# A minibinder interface with 6-hydroxypseudooxynicotine dehydrogenase subunit beta

The starting design was a 90-residue minibinder that laid its second and third helices against the beta subunit of the bacterial 6-hydroxypseudooxynicotine dehydrogenase complex. All structures were modelled, and all effects on binding were predicted from them rather than measured.

Target sequence: MNAFRLTVEVNGVTHATDVEPRRLLADFLRDDLHLRGTRVGCEHGVCGSCTVLLDGQPVRSCTVLAVQANNSRIETVESLQKDGQLHPLQRSFSKCHALQCGFCTSGFLMTLKPLYDDEDVTLDATSAREAISGNICRCTGYQQIVEATVDAFHCRDHND

Starting design: GLIKRVIRLTIRVIRTKIRMHRRFRRKMRRDKSGGKKRRLTKMLERQKLVIEEQILEMKLVWTLMRLGASDEIAMEVVRILKTVTKILDQ

A model of the two together, with the target as the first chain:
Amino acid sequence: MNAFRLTVEVNGVTHATDVEPRRLLADFLRDDLHLRGTRVGCEHGVCGSCTVLLDGQPVRSCTVLAVQANNSRIETVESLQKDGQLHPLQRSFSKCHALQCGFCTSGFLMTLKPLYDDEDVTLDATSAREAISGNICRCTGYQQIVEATVDAFHCRDHND
Amino acid sequence: GLIKRVIRLTIRVIRTKIRMHRRFRRKMRRDKSGGKKRRLTKMLERQKLVIEEQILEMKLVWTLMRLGASDEIAMEVVRILKTVTKILDQ
């Protein structure tokens, strides 16, 4: 039996379990932990739909083995909603119609989360495009995602 | 044999990781913007580094498995690469 004892904190909850060494992080999150908000689009790490936070940094969970996250902290899109309340990023995405198919949305949200959490980071349309340039969405207009991003940061900075 | 190839491929990846981190540090030294703009640039460049680094390491692990490396060897390589990343991040 080839199993590795994985210890990982996911969305604030510590999991200690045996996993196959070849288990992808995306599959672990989706199938073992039932966190289906992480989407797998291209399986080659190029589209960004599988983006999660590993120790606060965006990674492509479809190109990371679960065991690579041992003794680490993972955040997924499910962690954004607290006590039934949407995260401000989610609210701006909804308001600006950037939640069309939802397939790629989780990746954009996770890419933006660490920037949003940093109060010294401000994004305008130009810097928002740069921040999300590593994510591809085929169903939602890129302009809507940029507008949602700018709206979220503007609301944060002006307490709207 | 296999072990010699594992060592050679792992060293190559470690050298690539070192180059990636040196390039990141050089880019930050050349960035004269300062303040909040510099902070944003640093965060975006670090995101790119981490993503590219993870892809590089995954490709190595898959290559080792395809060459017939055992799960134990692959896991030891993963552990070595994590240690290298911690050293490079200091």

Binder helix 2 supplied most of the interface. At one end, its K36 and R39 met an acidic target loop carrying D118 and D120, while its L40, M43 and L44 covered a patch including target L115, L123 and A131. The helix then ran across target residues Q57 to Q68. On binder helix 3, D71 formed a salt bridge with target R22, and M75 rested against target F4, P21 and V67. Each mutant was built on the working design, the best sequence up to that point, and compared with it.

## Helix 3 and the N-terminal part of helix 2

The D71Y mutant underperformed in silico. Tyrosine kept the contact with target P21 and added F4 and V67, but gave up the salt bridge to R22. The extra nonpolar contact apparently did not compensate for removing a negative charge near that arginine.

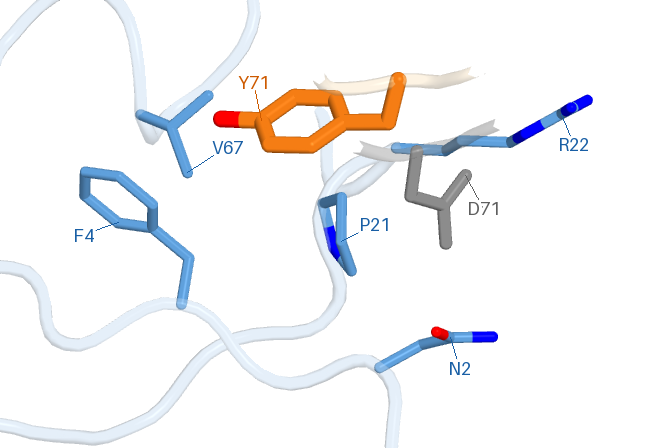
D71Y near target F4, P21, R22 and V67, with the old side chain in gray, the new one in orange and target residues in blue. Throughout, dashed lines are the polar contacts of just the one model drawn; the text counts only contacts that most of the models share.

Combining L40Q with D71N was predicted to diminish binding greatly. Binder Q40 left target L123 for V121 and hydrogen-bonded to the T122 backbone, while binder N71 stayed on target P21 without pairing with R22. Loss of either the hydrophobic leucine or the charge could have been responsible.

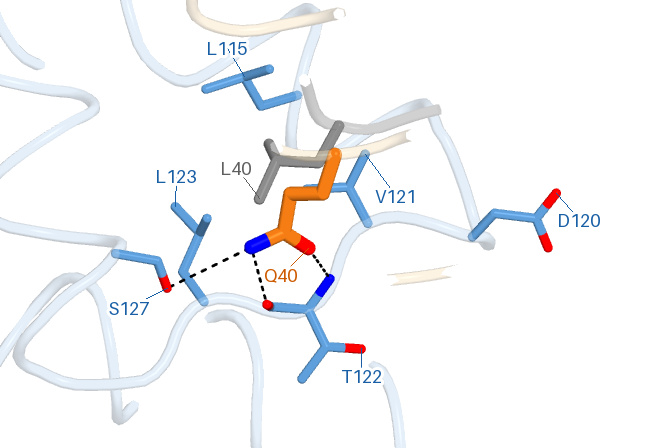
L40Q with target V121, T122 and L123.

S33G together with M75L was strongly disfavored by the calculation. Binder loop position 33 had no stable target contact before or after, and L75 touched the same target residues as methionine. Elsewhere, binder K36, R39 and M43 each lost some packing. A more flexible glycine loop may have unsettled that end of helix 2, but the two changes were not separated.

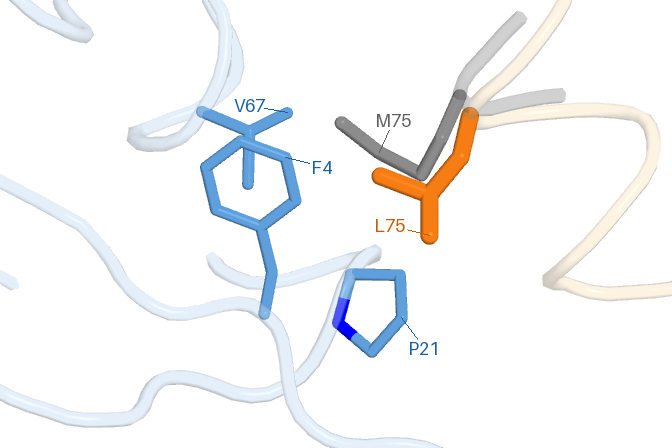
M75L against target F4, P21 and V67.

The R39S mutant was predicted to bind much worse. Arginine had lain against target D118 and D120 and formed a salt bridge with D118, whereas serine made no lasting contact. The acidic loop therefore seemed to need a long, positively charged partner.

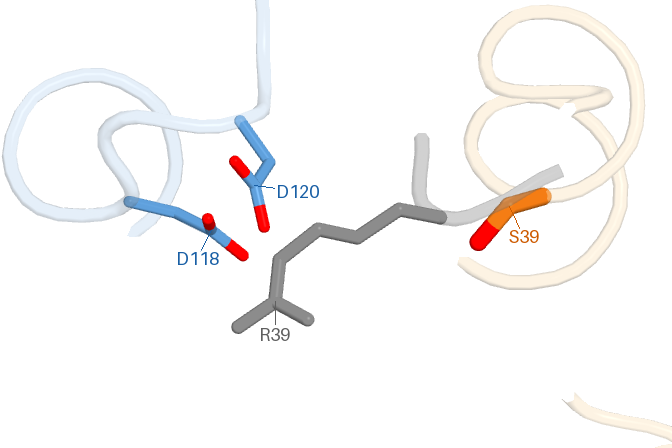
R39S beside target D118 and D120.

L44N underperformed by a wide margin in silico. Leucine had fitted against target L115, E130 and A131, and the mutant could not be placed reliably on the target. A polar amide was probably a poor substitute against the hydrocarbon parts of those side chains.

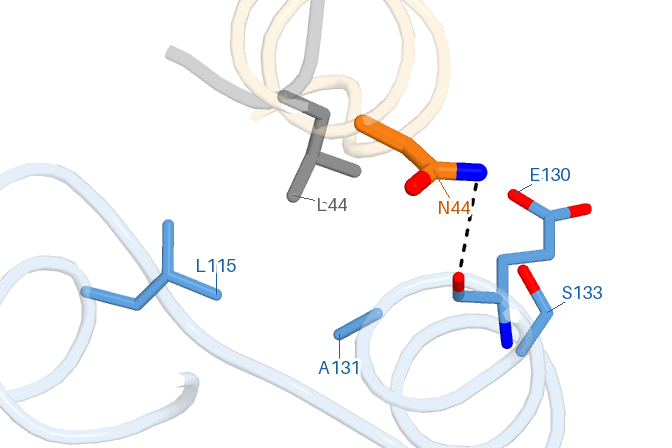
L44N with target L115, E130, A131 and S133.

## Along helix 2 and around target R22

The calculation disfavored the pair E57S and D71L. Binder E57 had only grazed target Q68, and serine had no regular partner. Binder L71 retained target P21 but could not pair with R22, again consistent with a cost for neutralizing position 71, although E57S may have contributed.

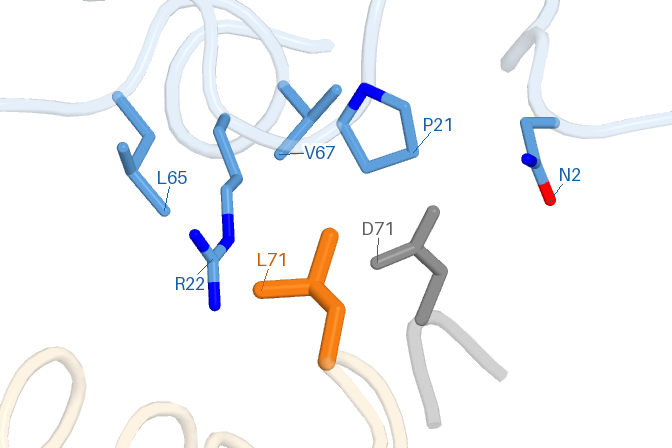
D71L near target P21, R22, L65 and V67.

V61L left predicted binding essentially unchanged and was not carried forward. The longer side chain kept target L65 and also reached Q68, suggesting that the site had room for leucine but little to gain from it.

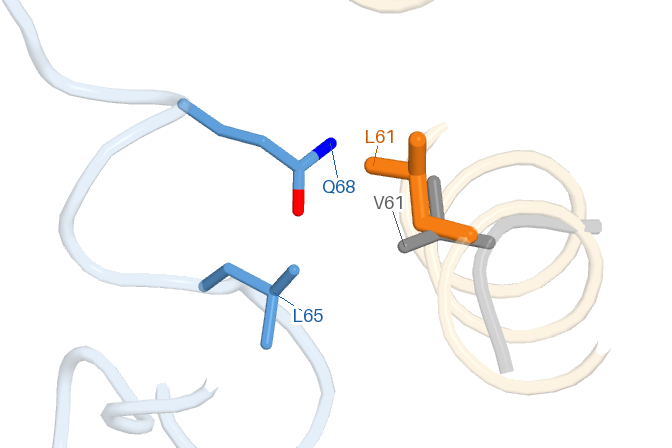
V61L beside target L65 and Q68.

A mutant carrying R39D and Q47L was predicted to bind far worse. No dependable binding geometry emerged, so new contacts could not be assigned. Aspartate would be expected to repel target D118 and D120, although replacing the glutamine that had rested on target P58 may also have mattered.

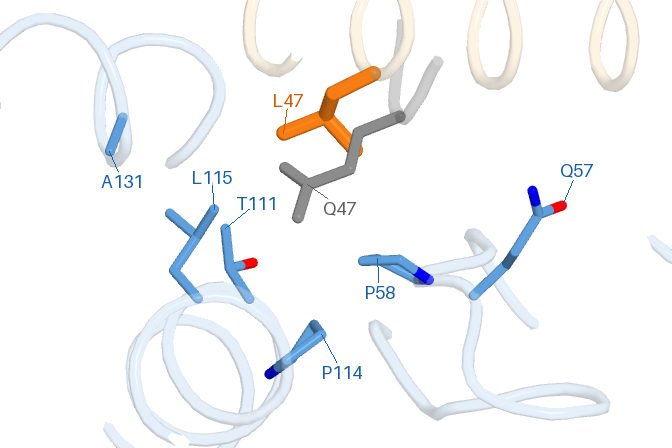
Q47L with target Q57, P58, T111 and L115.

R39N with V50L was heavily disfavored by the calculation. Binder N39 no longer engaged the acidic loop, and L50 only brushed target Q57, against which valine had packed. New contacts, including a hydrogen bond from binder K48 to target S133, did not offset the loss. Given R39S, removal of the arginine was a plausible cause, with the share of V50L unresolved.

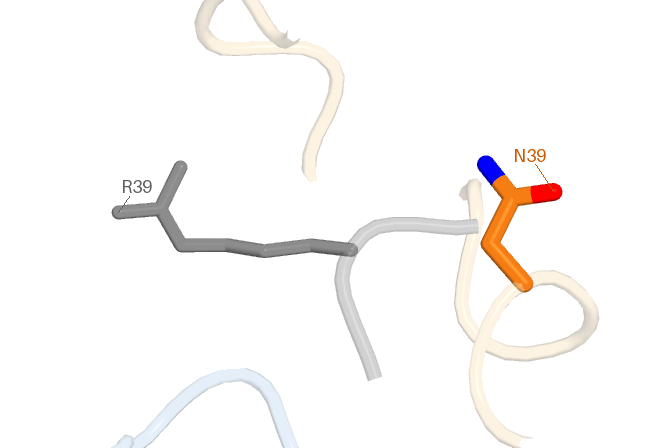
R39N, with the old binder laid onto the new pose and no target residue close enough to draw.

R39Y was predicted to diminish binding sharply. Tyrosine did reach the target loop, hydrogen-bonding to D118 and touching V121, but the salt bridge was gone and binder K36 lost target D120. Length and hydrogen bonding thus appeared insufficient without positive charge.

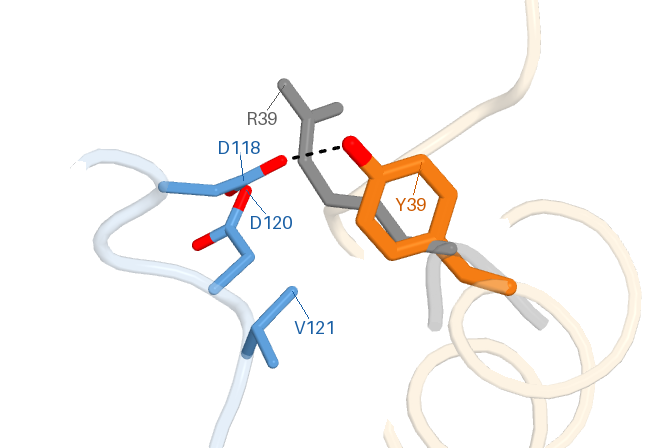
R39Y with target D118, D120 and V121.

The M65L mutant performed about as well as the working design in silico and was not retained. Both side chains leaned on target R22, presumably offering it similar nonpolar surfaces.

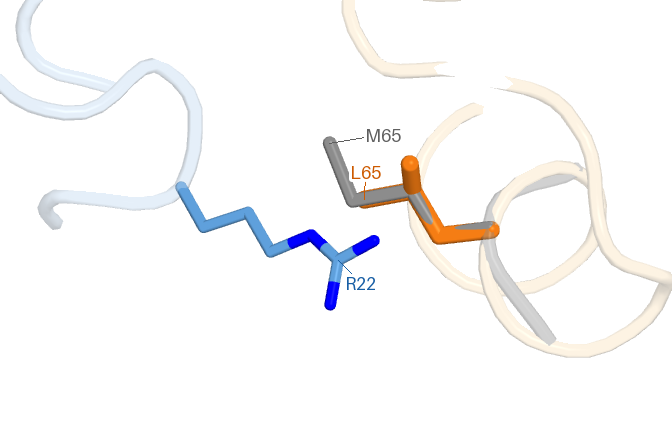
M65L next to target R22.

With R46Y, the design was predicted to bind worse. Tyrosine made fuller contact with target Q57 than arginine had, yet binder R39 lost its packing against target D118. That disturbance or the reduced positive charge may have outweighed the local gain.

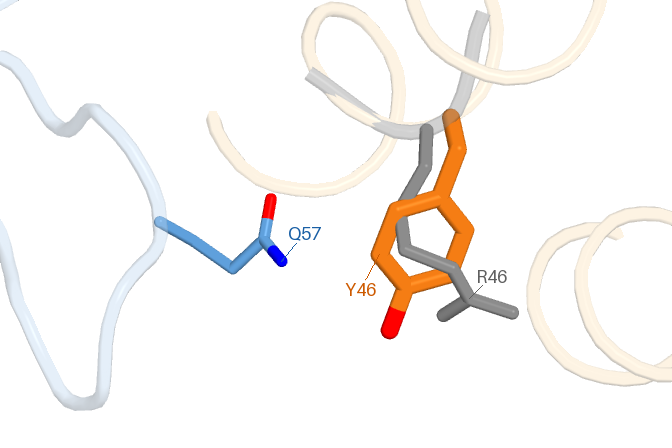
R46Y beside target Q57.

D71E was neither favored nor disfavored by the calculation, and aspartate was kept. Glutamate maintained contact with target P21 but lacked the salt bridge to R22. Since every mutant with a neutral residue here had fared worse, negative charge near R22 seemed more important than that particular bridge.

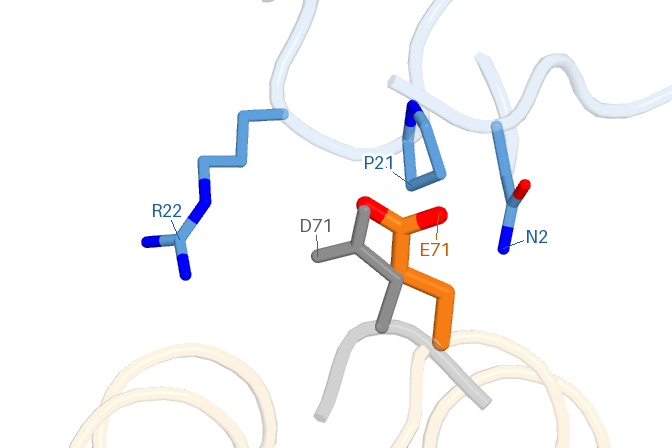
D71E near target N2, P21 and R22.

## The central interface and its flanks

Q47Y underperformed the working design in silico. The ring kept target P58, reached T111 and L115, and hydrogen-bonded to the T111 backbone. Meanwhile, target L115 lost its contact with binder L44 and gained one with binder L40. Tyrosine may have won its new contacts by crowding the sensitive L44 site.

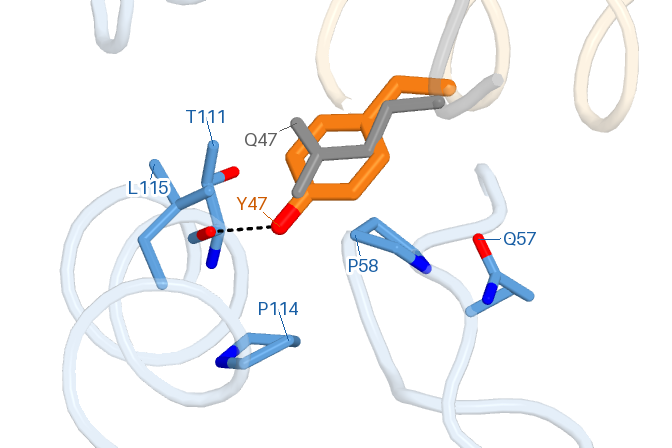
Q47Y with target P58, T111, P114 and L115.

Q54N together with M75L outperformed the starting sequence in silico, and this mutant became the working design. Binder N54 stayed against target V64 but lost the hydrogen bond to Q68, while binder L75 preserved the contacts with target F4, P21 and V67. These contacts did not explain the gain, and neither change was tested alone. The result did suggest that L75 was not by itself the cause of the earlier drop with S33G.

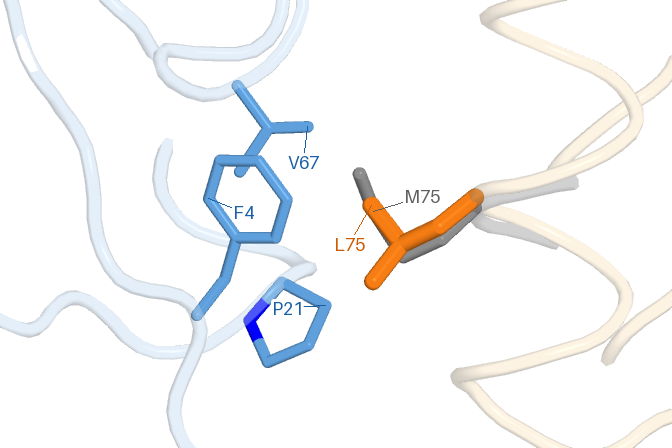
M75L among target F4, P21 and V67.

W62R, made on that background, was predicted to boost binding and was retained. Tryptophan had made no consistent contact, whereas arginine lightly touched target L24, E43, H44 and C62. Nearby, binder I55 shifted from target T63 to G45 and binder M58 gained target V64, although helix 3 lost contacts with target F4 and N70. Attraction to the E43 carboxylate, or the repacking of helix 2, could account for the benefit.

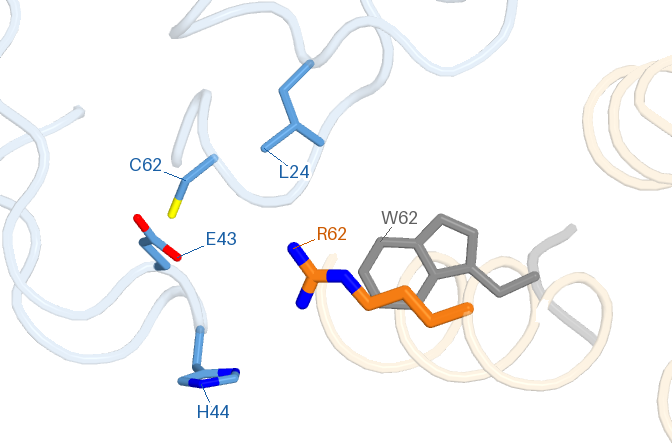
W62R with target L24, E43, H44 and C62.

## The interface as a whole

The best design carried Q54N, W62R and M75L. Its interface was modelled with confidence, and it was predicted to bind far better than the starting design.

Final design: GLIKRVIRLTIRVIRTKIRMHRRFRRKMRRDKSGGKKRRLTKMLERQKLVIEENILEMKLVRTLMRLGASDEIALEVVRILKTVTKILDQ

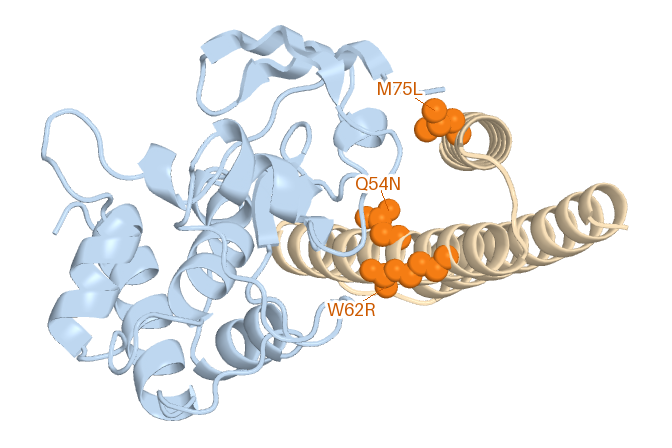
The final complex, with the target in pale blue, the binder in pale orange and the side chains changed by Q54N, W62R and M75L as orange spheres.

The predictions favored a binder with complementary charges at both ends and nonpolar packing between them. The clearest preferences were arginine at binder position 39, facing target D118 and D120, and hydrophobic leucine at 44, against target L115 and A131. An acidic residue, either aspartate or glutamate, was preferred at binder position 71, near target R22. In the center, binder I51, I55 and M58 supplied packing but were never varied. Arginine was favored over tryptophan at binder position 62, N54 and L75 were favored as a pair, and positions 61 and 65 accepted leucine without benefit.

The calculations argued against neutralizing binder positions 39 or 71, making 44 polar, or placing tyrosine at 46 or 47, even where the new side chain touched more of the target.